Scientist: A tryptophan sits on a helix at our target site, with leucine and valine nearby and charged residues around them. The target is a putative two-component response regulator from Caldilinea: MASPNKTVLILDADEATRDLYRRGLGQSFTVMTAATEQDAWRIIESAPIDGLVLEPESLEDEAWGFIVRLRALERYRNLPIILCSTLDARRRGAELGATAYLIKPVTPEMLNRTLHNALQAGASLTER

The starting binder is a nanobody: EVQLVESGGGLVQAGGSLRLSCVASGIIISRHAIAWYRQPPGNERDWVATIFSSLLFYADSVKGRFTVSRDNAKNTLYLQMNSLEPEDTATYYCWDLRSRIWGQGTLVTVSS

Computed backbone of the complex, before any changes:
């Protein structure tokens, strides 16, 4: 049974990707999307999220600042984060405690399964 | 097993300085994002700073007063705290973003 009340934020600059994931995940999750970090912060400030799907913009250090600042918030210190990118930055993702790293192309079905697994693992970590 | 051990806390007068250490074992700190947090008496833990790769991130309340540095040979993270104020009174913890492990904490008390 899906958890329709779980909210997932998709942060990805590509509109086609945001649309694809919104449509593919919408029956399982409340899906919010943002094209920029600024828009993502506006969403997070207006309502809590339960998971994040993020495409890192590059391998450069600045691309990871969003995750660092998000983790600084007590509510999101252990937030499930799935990185979804054409770039292979698995090591960097692991350093920041990303729950999973998926190399594009990623189907909505694959992302849906990964989110379900990550949200279950995140609930376990929160009990600690 | 990952272990983080903070030290260097103590009593200091307002305007003073103090350097905290976080010694890590079971990880190589240059391959991890490590954060400093603080928990004021009776309050929740507040984020202070994070070091990730060559990047340093600071909470607005400590910018310009606190500096994070790392000694890779000693696998140790430092928090240099200057111009301390009574509001900085807290137990200070380091936290590894990857393993989600906390240290035991070190108490800093800033007297007025």
């Amino acid at each position: 049974m899906a958890s329709p009340n779980k909210t997932v934020l998709i942060l990805d600059a590509d509109e086609a990707t945001r649309d694809l994931y919104r449509r593919g995940l919408g029956q399982s999750f409340t899906v919010m999307t943002a094209a920029t970090e600024q828009d993502a912060w506006r969403i997070i400030e207006s309502a809590p999220i339960d998971g994040l799907v993020l495409e890192p913009e590059s391998l450069e250090d600045e691309a990871w600042g969003f995750i660092v600042r998000l983790r600084a918030l007590e509510r999101y210190r252990n937030l499930p984060i799935i990185l979804c990118s054409t770039l292979d930055a698995r090591r960097r993702g692991a350093e920041l405690g990303a729950t999973a790293y998926l190399i594009k192309p990623v189907t909505p079905e694959m992302l849906n399964r990964t989110l379900h697994n990550a949200l279950q693992a995140g609930a376990s970590l929160t009990e600690r | 097993e990952v272990q983080l051990v903070e030290s260097g806390g103590g009593l200091v007068q307002a305007g003073g300085s103090l350097r905290l250490s976080c010694v890590a074992s079971g990880i190589i700190i240059s391959r991890h994002a490590i954060a400093w947090y603080r928990q004021p008496p009776g309050n929740e833990r507040d984020w202070v700073a994070t070091i990730f790769s060559s990047l340093l991130f600071y909470a607005d309340s400590v910018k310009g007063r606190f500096t994070v540095s790392r000694d890779n040979a000693k696998n140790t993270l430092y928090l240099q705290m200057n111009s301390l104020e009574p509001e900085d009174t807290a137990t200070y913890y380091c936290w590894d973003l990857r393993s989600r492990i906390w240290g035991q904490g070190t108490l800093v008390t800033v007297s007025s």

How do they meet, numbering each chain sequentially rather than by an antibody scheme?

Colleague: Every structure and outcome here is a computed prediction, untested by experiment. The binder's CDR2 loop covers target Trp64, Val68 and Leu96, while CDR3 reaches target Arg71, Asn78 and Ala94 through Gly97. The framework adds contacts around target Ala72 and Arg77.

Scientist: Each trial alters the best binder so far, the baseline. I only have budget for improvements. Does Leu97→Arg + Arg98→Gly qualify?

Colleague: It doesn't; predicted binding drops sharply. Binder Leu97 lay against target Arg71 and Leu96, and binder Arg98 against target Ala94 and Glu95. The variant has no reliable placement. A positive charge beside target Arg71 may hurt, as may losing the neighbouring side chain.

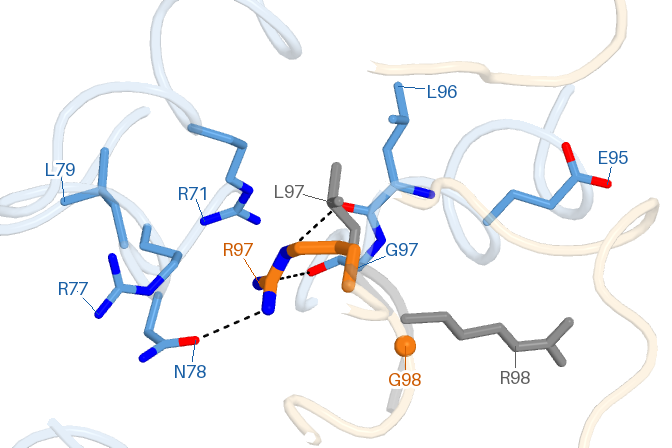
Leu97→Arg + Arg98→Gly near target Arg71, Glu95 and Leu96, with old side chains gray, new ones orange and target residues blue. Throughout, dashed lines are the polar contacts of just the one model drawn; only those that persist from model to model count as bonds in the text.

Scientist: What happens to affinity with Ile34→Met + Phe52→Ala?

Colleague: Predicted affinity falls steeply, leaving the binding mode uncertain. Binder Ile34 in CDR1 had no steady contact, but Phe52 in CDR2 touched target Trp64, Val68, Arg92, Glu95 and Leu96. Losing that ring could matter here, though neither substitution is isolated.

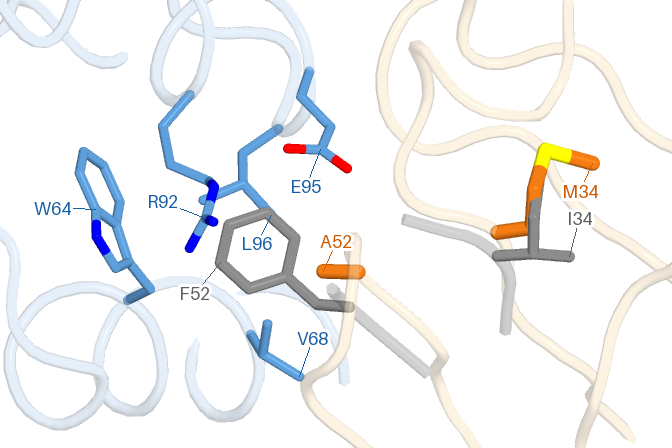
Ile34→Met + Phe52→Ala, with target Trp64, Val68 and Leu96.

Scientist: Evaluate Arg31→Ser + Ala33→Gly + Leu55→Arg + Leu97→Tyr: better binder, worse, or equivalent?

Colleague: A better predicted binder, and the new baseline. In CDR1, position 31 still grazes target Glu95, while Gly33 gains a backbone-to-backbone hydrogen bond with it, perhaps because losing a methyl allows a closer approach. Binder Arg55 replaces packing against target Asp61 with a hydrogen bond to its backbone, and binder Tyr97 keeps leucine's partners. Binder Ser53 also gains hydrogen bonds to target Glu95, which binder Arg98 leaves, and framework Trp47 reaches target Val68. The gain belongs to the four together.

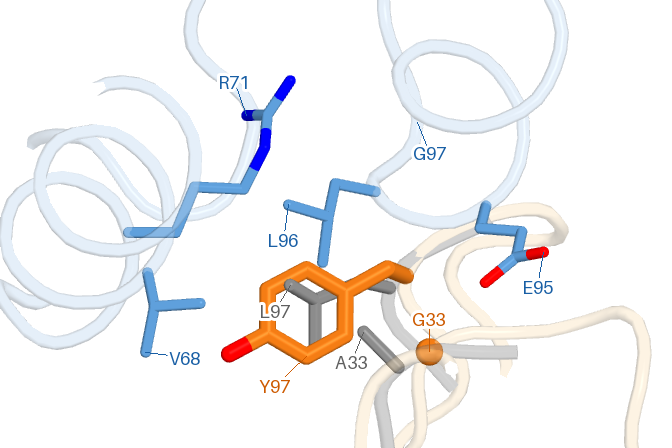
Leu97→Tyr + Ala33→Gly near target Arg71, Glu95 and Leu96.

Scientist: Quick check on Arg55→Phe + Tyr97→Phe: gain, loss, or wash?

Colleague: A predicted loss. Binder Phe55 gives up the bond to target Asp61 and merely brushes target Arg92, while binder Phe97 packs as tyrosine did. Target Glu95 regains binder Arg98 but loses a bond from binder Ser53. The missing hydrogen bonds may be the cost.

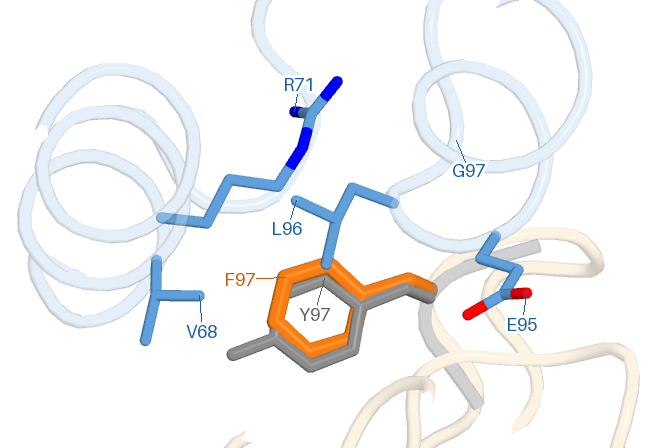
Tyr97→Phe near target Arg71 and Leu96.

Scientist: Does Ser99→Thr + Arg100→Asn earn a place in the budget?

Colleague: No; modelled binding goes far down, with no dependable pose. In CDR3, Ser99 had no steady contact, whereas Arg100 lay against target Asn78 and hydrogen-bonded to the backbone of target Gly97. Arginine's reach may outweigh repulsion from nearby target Arg71.

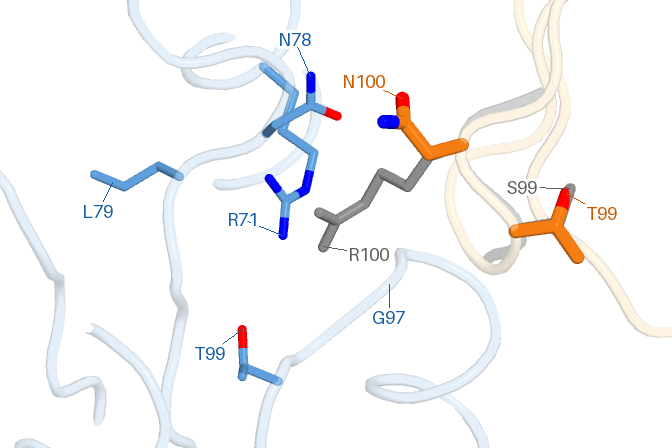
Ser99→Thr + Arg100→Asn overlaid on the earlier pose, near target Arg71, Asn78 and Gly97.

Scientist: How does affinity respond to Phe52→Leu + Tyr97→Leu?

Colleague: It is predicted to fall greatly. Binder position 52 loses target Arg92, and position 97 loses target Arg71, although binder Phe57 picks up target Trp64. Flat rings may suit those arginines better than branched leucines do.

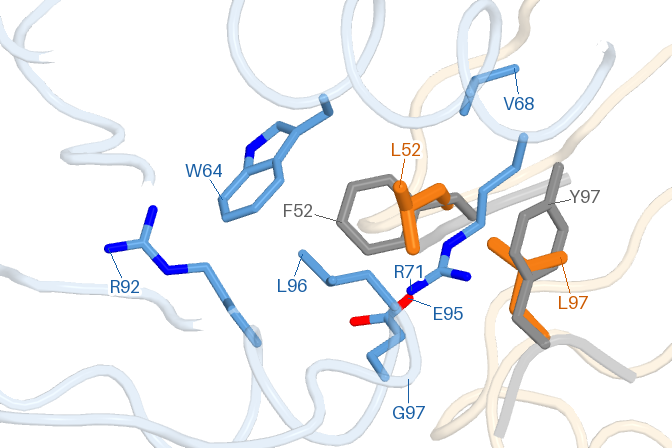
Phe52→Leu + Tyr97→Leu near target Trp64, Arg71 and Arg92.

Scientist: Is Phe52→Met + Arg98→Tyr better, worse, or equivalent?

Colleague: Much worse, by prediction. Binder Met52 keeps target Trp64, Glu95 and Leu96 but loses Arg92, and binder Tyr98 only skims target Ala94, where arginine packed. Looser packing in both loops may explain it.

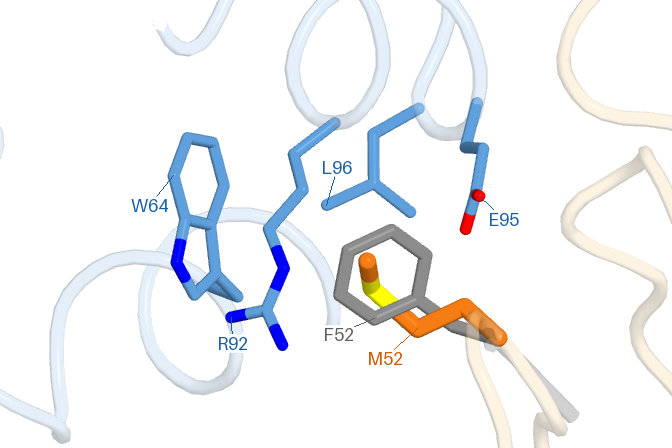
Phe52→Met near target Trp64, Arg92 and Leu96.

Scientist: Thr50→Ala + Trp95→Phe: gain, loss, or wash?

Colleague: A computed loss. In CDR2, Ala50 scarcely reaches target Val68, which threonine rested against. In CDR3, Phe95 still meets target Arg77, with a smaller ring. Both probably bury less surface.

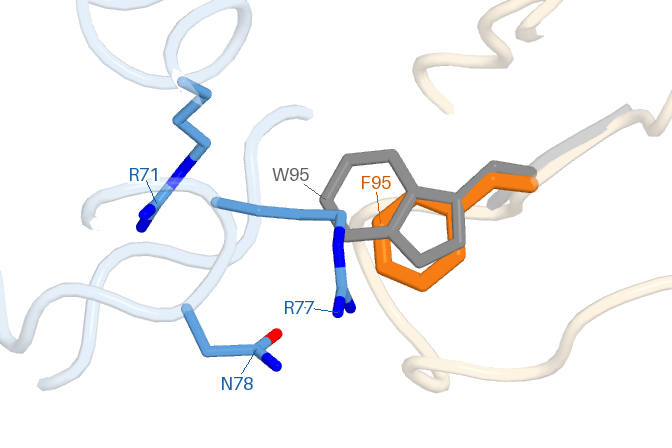
Trp95→Phe near target Arg71, Arg77 and Asn78.

Scientist: Is Tyr97→Asn + Arg98→Tyr worth funding?

Colleague: No; expected binding is far weaker, and no convincing pose emerges. Small, polar asparagine probably cannot replace the ring against target Arg71 and Leu96, and binder Arg98's contact with target Ala94 is also at stake.

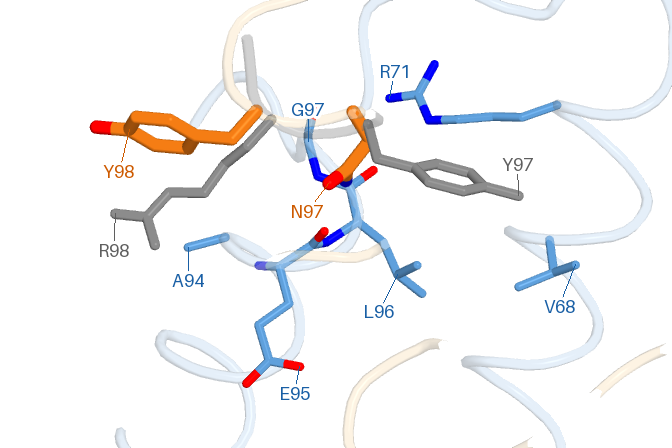
Tyr97→Asn + Arg98→Tyr overlaid on the earlier pose, near target Arg71, Ala94 and Leu96.

Scientist: What does Phe52→Ala + Ser54→Asp do to affinity?

Colleague: Predicted affinity rises, making this the baseline. Binder Ala52 retains only target Leu96, and position 54 has no steady contact before or after. However, binder Ser53 now meets target Arg92, and binder Arg98 regains target Glu95. Perhaps alanine lets the loop settle as leucine and methionine could not, though the contacts don't fully explain the gain. The same substitution fared badly alongside Ile34→Met in the starting binder, so context seems to matter.

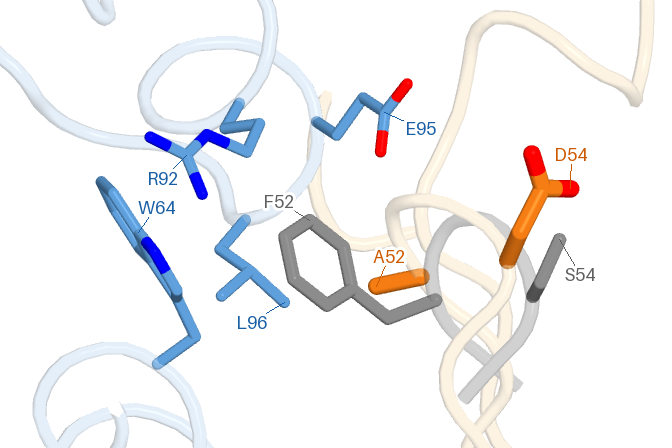
Phe52→Ala + Ser54→Asp, with target Trp64, Arg92 and Leu96.

Scientist: How do you rate Trp95→Asp + Arg100→Asn against that baseline?

Colleague: A far worse binder, as modelled. Binder Asp95 trades packing against target Arg77 for a salt bridge. Binder Asn100 also bonds to that arginine, abandoning target Asn78 and Gly97. Pairing charges apparently cannot repay the lost contacts.

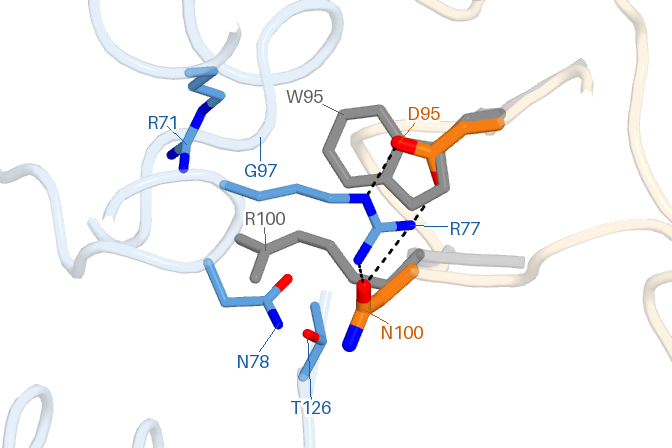
Trp95→Asp + Arg100→Asn near target Arg77, Asn78 and Gly97.

Scientist: Quick check on Ser31→Met + Ser53→Thr: gain, loss, or wash?

Colleague: A predicted gain, carried forward as the baseline. Binder Met31 still only grazes target Glu95. Binder Thr53 keeps the backbone hydrogen bond to that glutamate, loses the other, and packs against target Trp64 and Leu96 as well as Arg92. Its extra methyl plausibly suits this hydrophobic patch.

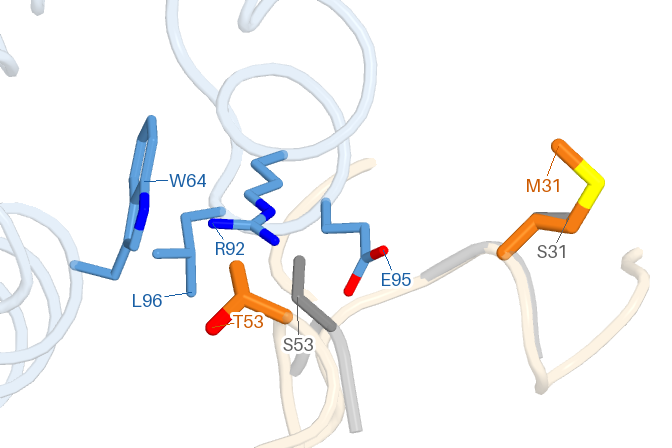
Ser31→Met + Ser53→Thr near target Trp64, Glu95 and Leu96.

Scientist: Does Gly33→Ala + Ala52→Arg qualify for the budget?

Colleague: It doesn't; predicted binding plunges, and the placement is unreliable. A methyl could disturb binder Gly33's backbone bond with target Glu95, while arginine brings bulk and charge to where alanine met target Leu96.

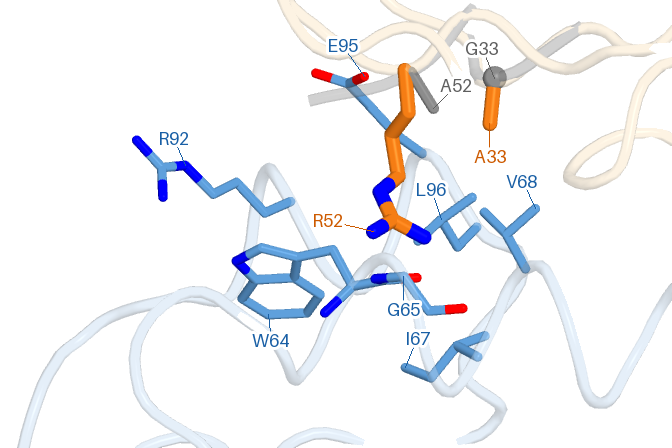
Gly33→Ala + Ala52→Arg overlaid on the earlier pose, near target Trp64, Glu95 and Leu96.

Scientist: Where does affinity go with Gly33→Val + Arg100→Pro?

Colleague: Far down in the prediction, without a trustworthy pose. Valine may crowd the approach to target Glu95, and proline lacks arginine's hydrogen-bond donors for target Asn78 and Gly97.

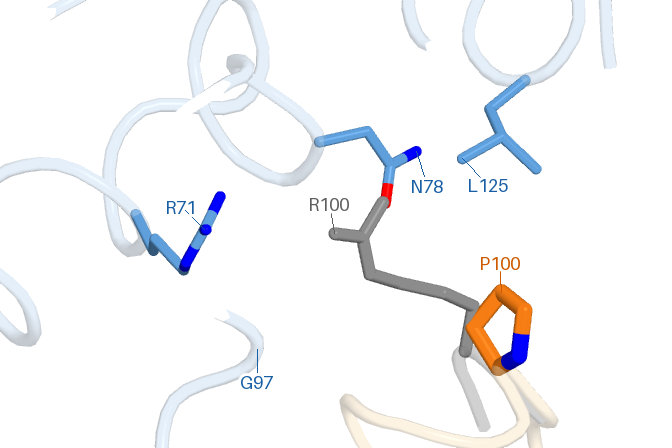
Arg100→Pro overlaid on the earlier pose, near target Asn78 and Gly97.

Scientist: Evaluate Gly33→Ile + Thr50→Lys + Arg55→Gln + Arg100→Tyr.

Colleague: A much worse predicted binder, with no settled placement. The old residues engaged target Glu95, Val68, Asp61, Asn78 and Gly97. With so many contacts at risk together, no single substitution can be blamed.

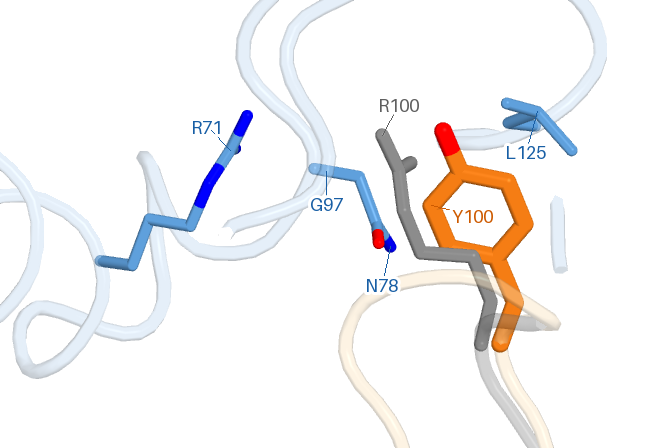
Arg100→Tyr overlaid on the earlier pose, near target Arg71 and Asn78.

Scientist: Gain, loss, or wash for Thr53→Ser + Arg100→Asn?

Colleague: A modelled loss. Binder Ser53 recovers a hydrogen bond to target Glu95 but sheds the packing against target Trp64, Arg92 and Leu96. Binder Asn100 still bonds to target Asn78, but no longer packs there or bonds to target Gly97. Both side chains may simply be too small.

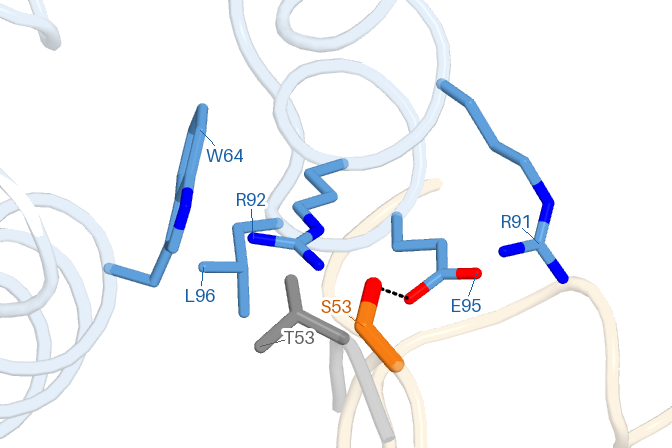
Thr53→Ser near target Trp64, Arg92 and Glu95.

Scientist: Should I spend on Gly33→Asn + Phe57→Tyr?

Colleague: No; computed binding is much weaker, and the pose is unresolved. Phe57 in CDR2 lay on target Trp64, Gly65 and Val68, where a hydroxyl may be unwelcome, and asparagine may obstruct the backbone bond to target Glu95.

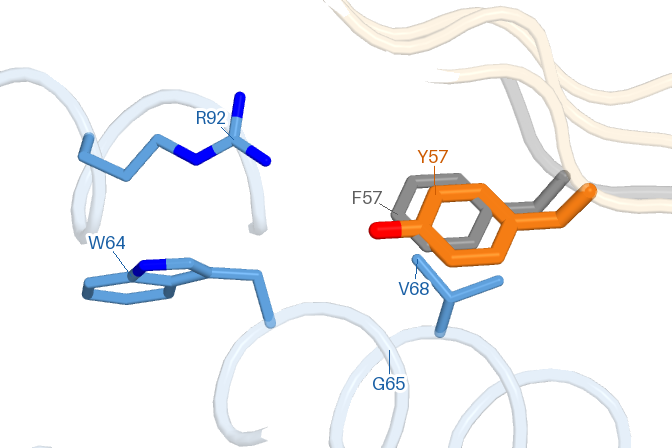
Phe57→Tyr near target Trp64, Gly65 and Val68.

Scientist: What happens to affinity with His32→Tyr + Gly33→Phe?

Colleague: Predicted affinity falls heavily, with no credible pose to inspect. Binder His32 only brushed target Glu95, while binder Gly33 bonded to its backbone. Two large rings may not fit so close an approach.

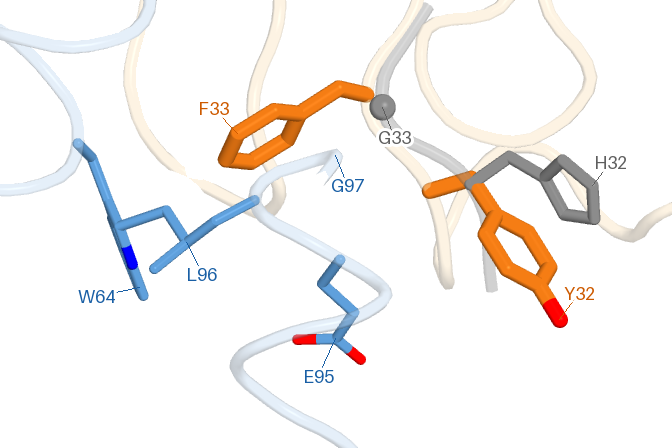
His32→Tyr + Gly33→Phe, with target Trp64, Glu95 and Leu96.

Scientist: Which design comes out best overall?

Colleague: The one carrying Arg31→Met + Ala33→Gly + Phe52→Ala + Ser53→Thr + Ser54→Asp + Leu55→Arg + Leu97→Tyr. It is predicted to bind far better than the start, with a confidently modelled interface: EVQLVESGGGLVQAGGSLRLSCVASGIIISMHGIAWYRQPPGNERDWVATIATDRLFYADSVKGRFTVSRDNAKNTLYLQMNSLEPEDTATYYCWDYRSRIWGQGTLVTVSS

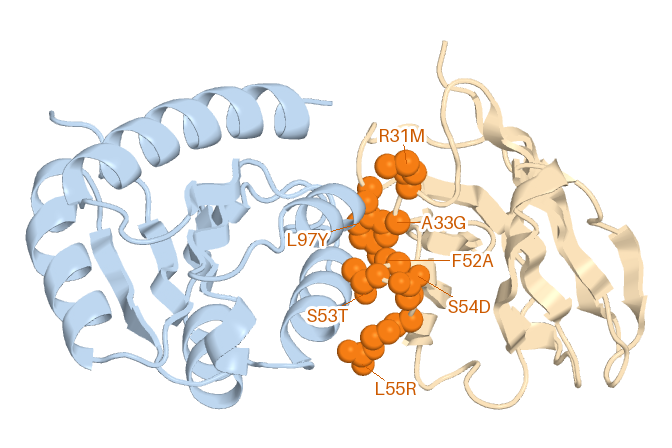
The whole final complex, with the target pale blue, the binder pale orange and side chains that differ from the start as orange spheres.

Scientist: So what does this target want from a binder?

Colleague: The predictions favor a close fit around target Glu95 and Leu96: binder Gly33 for backbone bonding, and small Ala52 beside Thr53, which also reaches target Trp64. Binder Trp47, Thr50 and Phe57 cover target Val68, and binder Arg55 bonds to the backbone of target Asp61.

They also favor aromatic rings against the target's arginines: binder Tyr97 on target Arg71, and binder Tyr37, Trp95 and Trp102 on target Arg77. Long binder arginines complete the interface, with Arg98 on target Ala94 and Glu95, and Arg100 reaching target Asn78 and Gly97.

Because the substitutions came in groups, each preference is an inference. Still, the predictions argue against enlarging binder Gly33, replacing Arg98 or Arg100, or trading the rings at binder positions 95 and 97 for small polar side chains, even to gain a salt bridge.